# Mutating a minibinder against a UspA domain-containing protein

Target, a UspA domain-containing protein: MTEQQAHRFERGTDGPKVIVAGVDGSDSSLRAAAYAAGLARRQGALLAIVYVQPVLAGGAALGAPVADTTEEIAQDLAAQIRESMERIKGIFDIRWEFHTFRGDPYNGLVKAADDLTADAVVVGASEQAGHRFVGSVAVRLVKAGRWPVTVVP

Starting minibinder: MKIRFILGDEDKDEDDTSEYVADLPDDEVVHAWKLAADPNSELYKDMKKNAGPNIYAQSIIIIPDD

Co-folded model of the target and the binder:
């Protein structure tokens, strides 16, 4: 028998210390954040909620109104997260931060996870434009194989 | 509530960043992005004075009080 098979499980020692939750305002992404909050509470981990404000790929084709909309989404998410965390503050003690910045949603989430030295990444199975599928961000994170990834339906 | 801004500089590489921390009232925190971009805000003016004329908010991190 190897020592690895004889090791006792020790709570609070080997669990994740930083959990990154990617959100985009969709219902599935908010459920993913709530799930990640539960993990962070049980593990004593930092919950870093990340919203990457998408930049236009073509820029000139779609114009400035999309950029204003993403800033409003970021402000609305910040308010929603604060209200949710305030409501549970007396019940649960969760260390959390909200990060937002412009960028490509996948590359931005990867950079945030790298910068925070994330131990796990949680994202929703987002449905934008009426299509039900695991979004490209979630698929790319799983294929990258750099972190344990949870995709929340 | 505290807000940590990661500041880029237009004259420097994207990875060459600085940090600016502000303590804002709770009702202003949710507007931190707009305040940091608004030349008329006291936050914007203070950031430019302390970090330089060509800085911009690259990232915003909202941190609850202990």
């Amino acid at each position: 028998m190897t020592e690895q098979q004889a090791h006792r499980f020790e709570r609070g020692t080997d669990g994740p210390k930083v959990i990154v939750a990617g959100v985009d305002g969709s219902d599935s992404s908010l459920r993913a954040a709530a799930y990640a909050a539960g993990l962070a509470r049980r593990q004593g981990a930092l919950l870093a909620i990340v919203y990457v404000q998408p930049v236009l790929a073509g820029g000139a084709a779609l114009g400035a109104p999309v950029a204003d909309t993403t800033e409003e989404i970021a402000q609305d998410l910040a308010a929603q997260i604060r209200e949710s965390m305030e409501r549970i503050k007396g019940i649960f003690d969760i260390r959390w931060e909200f990060h937002t910045f412009r960028g490509d949603p996948y590359n931005g989430l990867v950079k945030a996870a790298d910068d925070l030295t994330a131990d796990a990444v949680v994202v929703g199975a987002s449905e934008q434009a009426g299509h039900r599928f695991v979004g490209s961000v979630a698929v790319r994170l799983v294929k990258a194989g750099r972190w344990p990834v949870t995709v929340v339906p | 509530m505290k807000i940590r801004f990661i500041l880029g500089d237009e004259d420097k590489d994207e990875d060459d960043t600085s940090e600016y921390v502000a303590d804002l009232p709770d009702d202003e925190v949710v507007h931190a992005w707009k305040l940091a971009a608004d030349p008329n805000s006291e936050l914007y003016k203070d950031m430019k004075k302390n970090a330089g004329p060509n800085i911009y908010a690259q990232s915003i991190i909202i941190i609850p009080d202990d």

All structures and binding effects described here came from computer predictions, not from laboratory experiments.

## 1. V30->D

The binder's V30, in its first helix, rested against target A79. Aspartate here probably tightened binding, according to the prediction, and this variant became the best design so far. D30 kept the A79 contact and formed a salt bridge with target R82, the likely source of the gain.

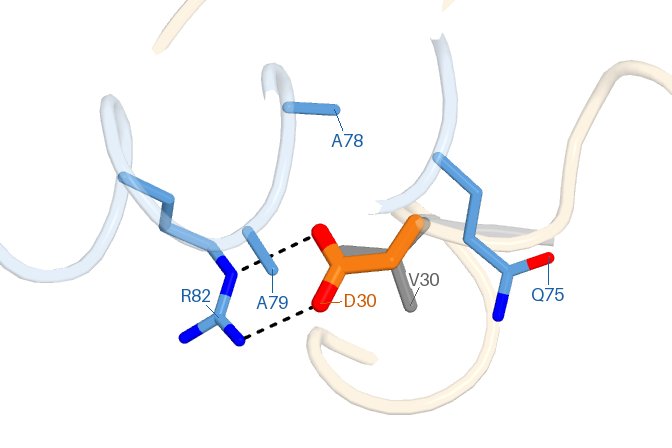
V30->D near target Q75, A78, A79 and R82, with the old side chain gray, the new one orange and target residues blue. Only one of the repeated predictions is pictured each time, with dashes for its possible hydrogen bonds; the text follows the consensus of the predictions, so the two can differ.

## 2. D30->E/I60->P/I62->E

D30 paired with target R82, while I60 and I62, in the binder's third strand, made backbone hydrogen bonds to target T100 and F98. I62 also lay against target W96 and F98. When modeled, these mutations appeared to impair binding severely and were discarded. No reliable complex emerged. Proline lacks a backbone NH for strand pairing, and glutamate suits an aromatic patch poorly, but no single mutation could be blamed.

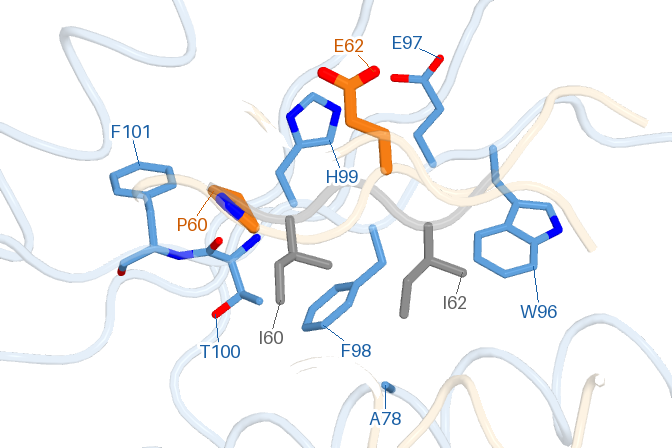
I60->P/I62->E overlaid on the earlier design's pose, beside target W96, F98 and T100.

## 3. H31->N/W33->L/P64->K

Binder H31 touched target Q75, and P64 touched target W96. W33, in the binder's second helix, contacted target E71 and T100 through R102. Compared with the best design so far, the variant was predicted to reduce affinity sharply and was dropped. Its placement on the target was uncertain, perhaps because three contact points changed at once.

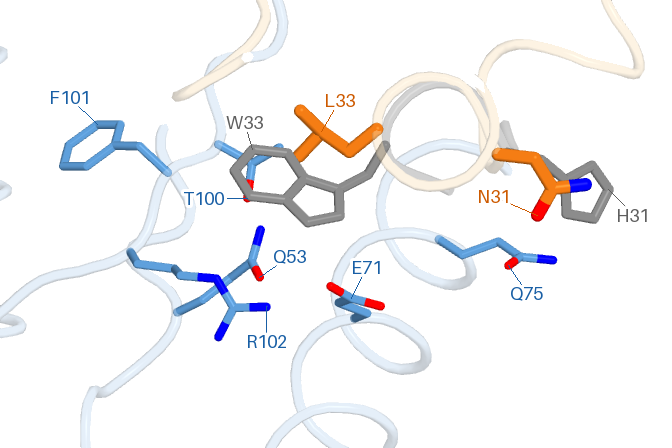
W33->L/H31->N overlaid on the earlier design's pose, near target E71, Q75 and F101.

## 4. I62->A

The binder's I62 side chain lay against target W96 and F98. Alanine brought a large predicted affinity loss, so isoleucine stayed. The model found no dependable pose, suggesting that a methyl group was too small to anchor the strand on these rings.

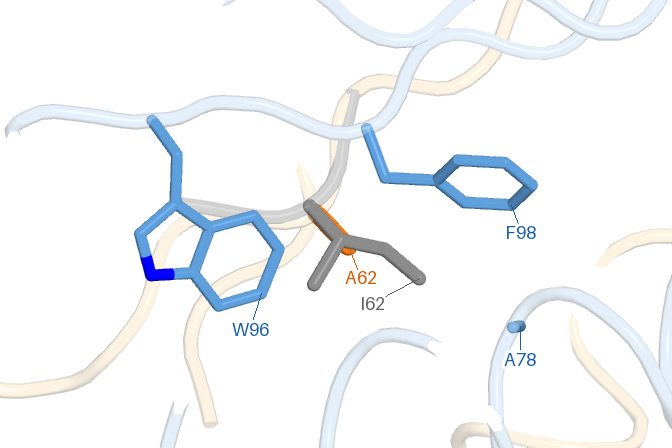
I62->A beside target A78, W96 and F98.

## 5. Q58->R/I63->M/P64->E

Binder Q58 grazed target F101 and R102, I63 met target E97, and P64 met target W96. The prediction was that this variant probably bound less tightly, and it was set aside. R58 and M63 made only faint contacts. E64 gained a hydrogen bond to target W96 and a salt bridge with K89, but sat near the target's like-charged E86. Repulsion may have contributed, as may binder W33 losing contact with target F101.

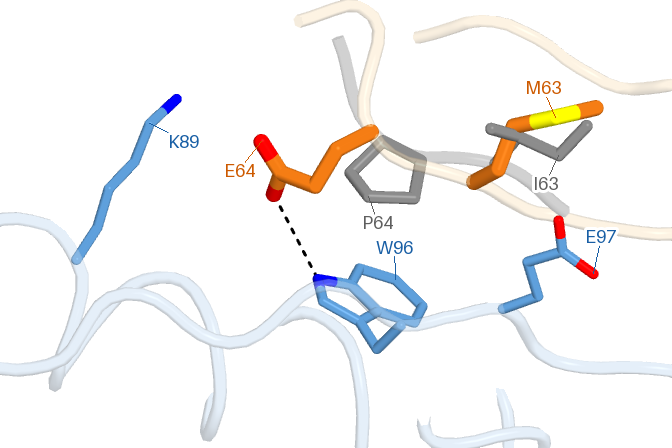
P64->E/I63->M near target K89, W96 and E97.

## 6. I61->G

In the binder's third strand, I61 lay across target E97 and H99. The modeled glycine appeared to impair binding greatly and was rejected. G61 only brushed target F98 and H99, and contacts shifted elsewhere in the interface. Glycine removes the side chain and favors strands poorly, so both packing and backbone shape likely suffered.

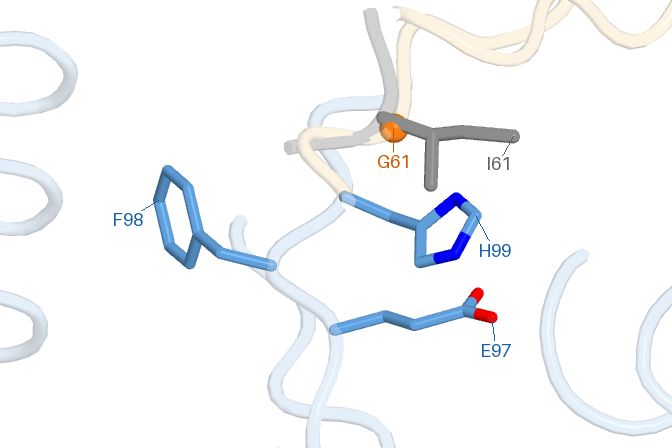
I61->G opposite target E97, F98 and H99.

## 7. P64->D

P64, just past that binder strand, leaned on target W96. Relative to the best design so far, aspartate was predicted to reduce affinity and was not kept. D64 still touched W96 and added hydrogen bonds to it, including one between backbones. These contacts did not explain the loss.

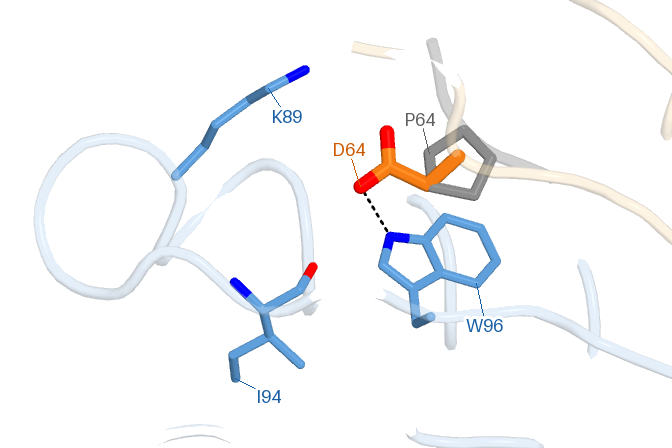
P64->D near target K89, I94 and W96.

## 8. I62->M

Binder I62 contacted target W96 and F98. Methionine gave a large predicted affinity gain, making this the best design so far. M62 preserved those contacts and the backbone bond to F98, and also reached target A78. Its longer, flexible side chain probably fitted the space between the target's strand and helix better. Meanwhile, binder W33 traded target E71 for hydrogen bonds to Q53 and T100.

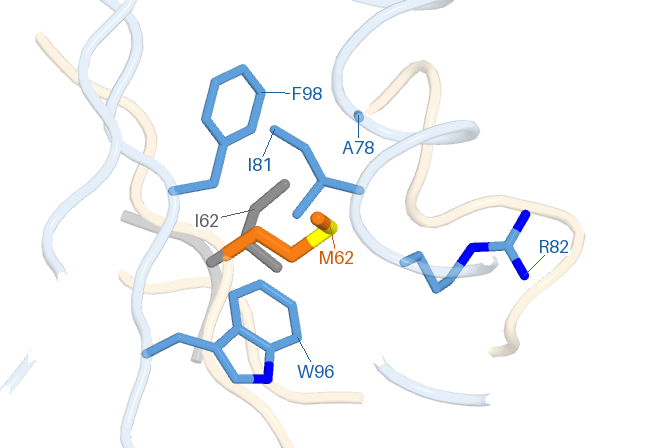
I62->M among target A78, I81, R82, W96 and F98.

## 9. W33->E/S59->Q/D66->N

Binder W33 bonded to target Q53 and T100 and rested on F101. S59 skimmed target T100 and F101, and D66 had no lasting contact. In the prediction, the variant probably bound about as tightly, and it was not adopted. E33 formed a salt bridge with target R102, though close to the target's acidic E71. Q59 settled against target F101, and N66 grazed K89. Gains and losses may have canceled.

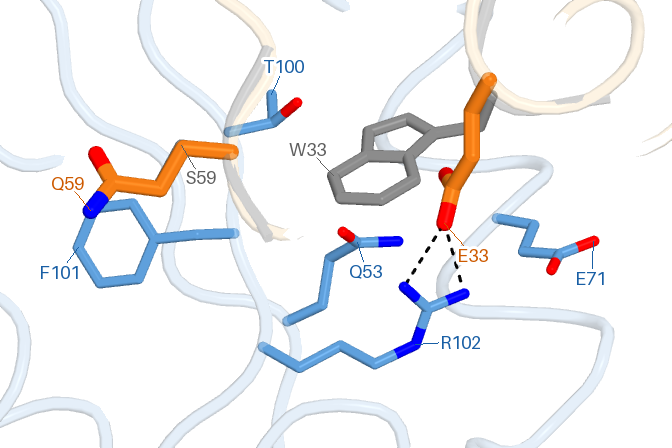
W33->E/S59->Q near target E71, F101 and R102.

## 10. S59->Q

The binder's S59, in light contact with target T100 and F101, was now mutated alone. The modeled change appeared to impair binding, so serine remained. Q59 touched target F101 and hydrogen-bonded to H99, leaving no evident reason for the loss. The other mutations in variant 9 may have offset this cost.

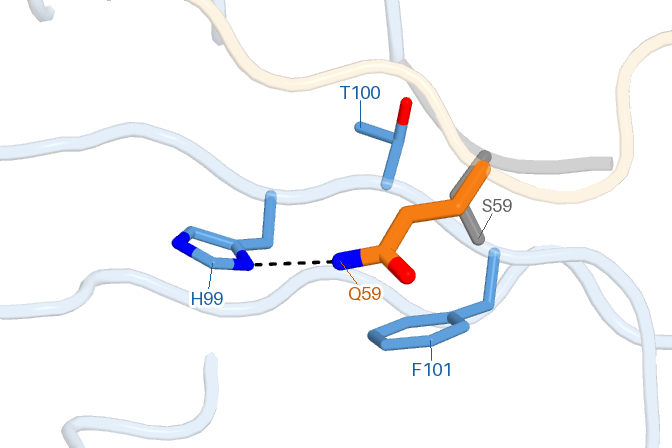
S59->Q beside target H99, T100 and F101.

## 11. I61->Q

Binder I61 spanned target E97 and H99. Against the best design so far, glutamine was predicted to reduce affinity greatly and was discarded. Q61 kept only the H99 contact. Together with the glycine result, this suggested a need for a branched, hydrophobic side chain that supports the strand.

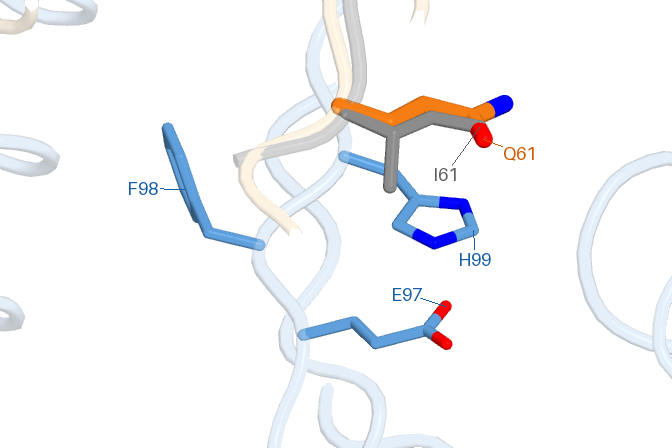
I61->Q opposite target E97, F98 and H99.

## 12. D30->Q

Binder D30 touched target A78 and A79 and paired with R82. Glutamine produced a predicted affinity loss and was not retained. Q30 only skimmed the target helix, and binder H31 lost target Q75. The likely cause was the missing charge, without which no salt bridge could form.

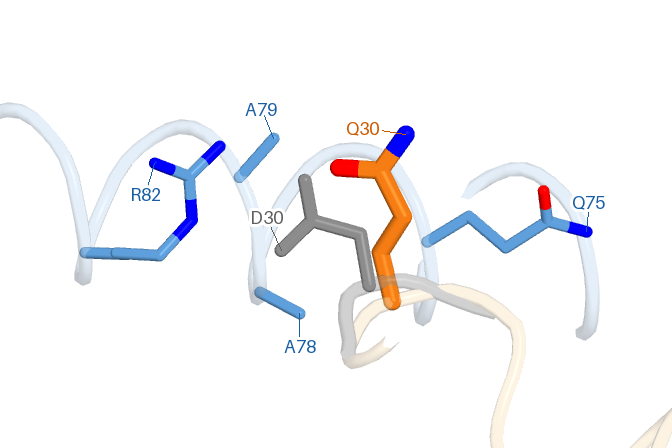
D30->Q facing target Q75, A78, A79 and R82.

## 13. M1->A/I60->D/I61->D

Binder M1 rested on target R82 and W96, I60 bonded to the target's T100 backbone, and I61 covered E97 and H99. The prediction was that this variant probably bound far less tightly, and it was dropped. No trustworthy complex was obtained. Adjacent aspartates could destabilize the strand and repel target E97, though their effect could not be separated from that of shortening M1.

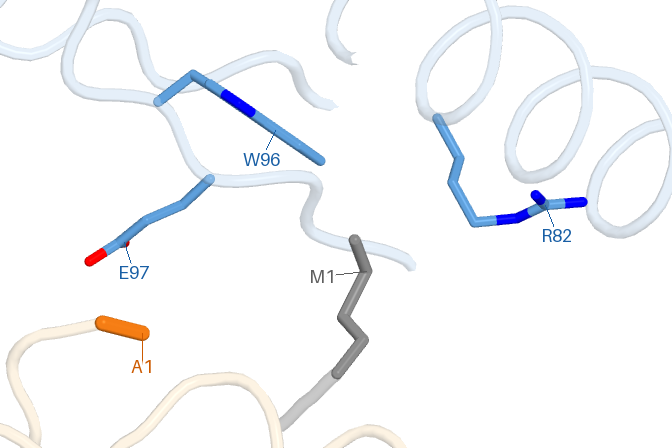
M1->A overlaid on the earlier design's pose, near target R82, W96 and E97.

## 14. I63->V

I63, late in the binder's third strand, touched target E97. The modeled valine appeared to leave binding essentially unaffected, and isoleucine stayed. V63 made weaker contact with E97, suggesting that the extra carbon mattered little when a strand-favoring branched shape was preserved.

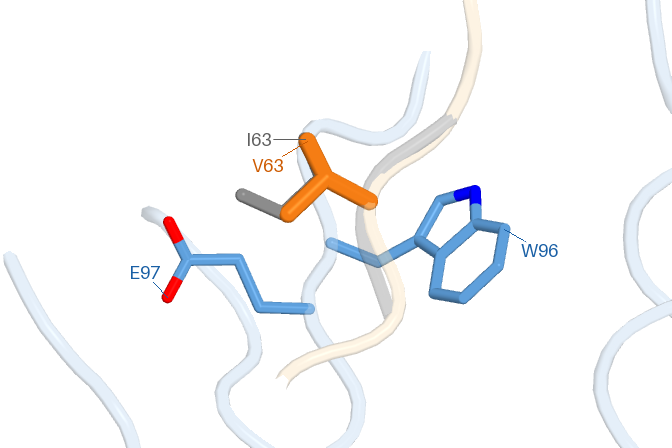
I63->V beside target W96 and E97.

## 15. M62->V

Binder M62 contacted target A78, W96 and F98. Compared with the best design so far, valine was predicted to reduce affinity sharply and was rejected. V62 kept the aromatic contacts and backbone bond but fell short of A78. As with alanine, the side chain was probably too short to fill the site.

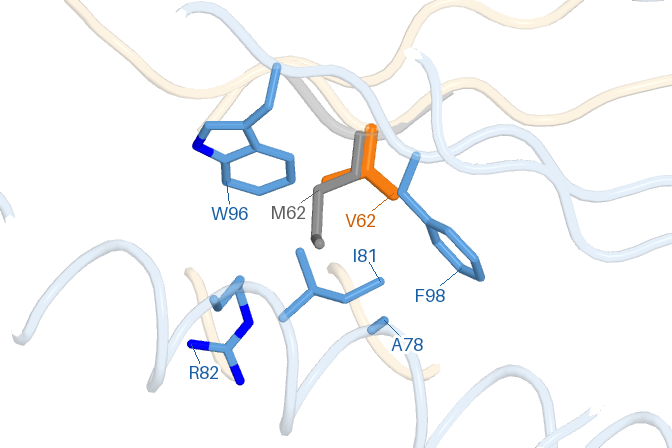
M62->V among target A78, I81, R82, W96 and F98.

## 16. D30->S

Binder D30 sat against target A78 and A79, forming its salt bridge with R82. Serine caused a large predicted affinity loss, so aspartate remained. S30 made only glancing contacts, and binder H31 again lost target Q75. Serine likely lacked both the charge and the bulk to hold the helices together.

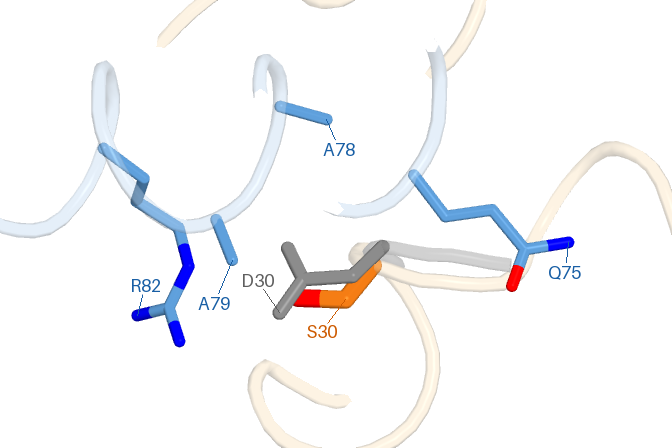
D30->S facing target Q75, A78, A79 and R82.

## 17. V29->A/P64->S/D66->N

Binder V29 brushed target R82, P64 leaned on target W96, and D66 had no stable partner. According to the prediction, this variant probably bound more tightly, and it became the best design so far. A29 made no lasting contact, S64 hydrogen-bonded to the target's W96 backbone, and N66 grazed target I94 and R95. Binder D65 gained a salt bridge with target K89, while M62 lost its side-chain contacts with A78 and F98.

Longer strand pairing may have helped, but aspartate at 64 had made a similar backbone bond and fared worse. No mutation could be credited individually.

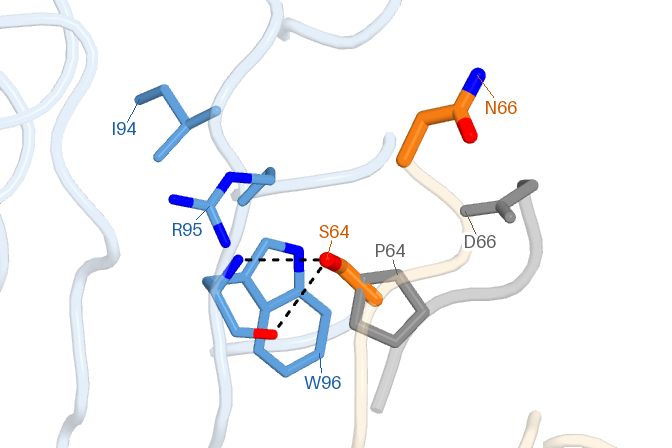
P64->S/D66->N near target I94, R95 and W96.

## 18. Q58->K

Binder Q58 made only slight contact with target T100, F101 and R102. Lysine gave roughly equal predicted affinity and was not carried forward. K58 grazed the same residues, so this position was probably too peripheral for the added charge to matter.

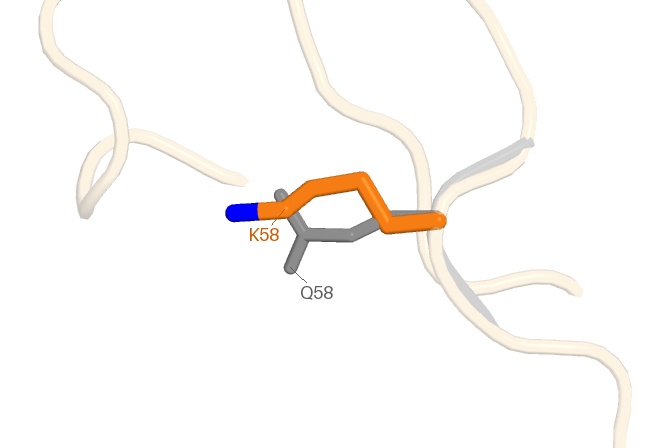
Q58->K, with no target residue close enough to be drawn.

## The final design and what the target favors

The best design overall was variant 17, carrying V29->A/V30->D/I62->M/P64->S/D66->N. Its interface was modeled with confidence, and its predicted binding was far stronger than the starting design's.

Final sequence: MKIRFILGDEDKDEDDTSEYVADLPDDEADHAWKLAADPNSELYKDMKKNAGPNIYAQSIIMISDN

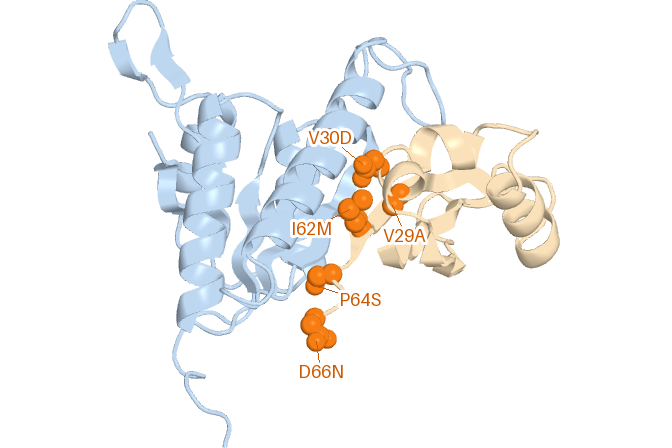
The final complex, with the target pale blue, the binder pale orange and side chains that differ from the start as orange spheres.

The predictions favored a binder strand paired with the target's own, with backbone bonds from positions 60, 62 and 64 to target T100, F98 and W96. Position 62 did best with a long, flexible hydrophobic side chain, methionine, against target W96. Position 61 favored isoleucine across target E97 and H99. On the binder's first helix, position 30 favored aspartate, joining D26 in pairing with target R82.

Position 63 tolerated valine, and 58 tolerated lysine. Binder W33 covered a broad patch around target F101 but was replaceable in one combination. Serine at 64 was favored together with A29 and N66.

The predictions argued against short side chains at 62, glycine or glutamine at 61, neutral replacements for D30, glutamine alone at 59 and acidic residues at 64. Combinations placing proline or acids at 60 through 62 also fared badly. Added hydrogen bonds did not by themselves ensure better predicted binding.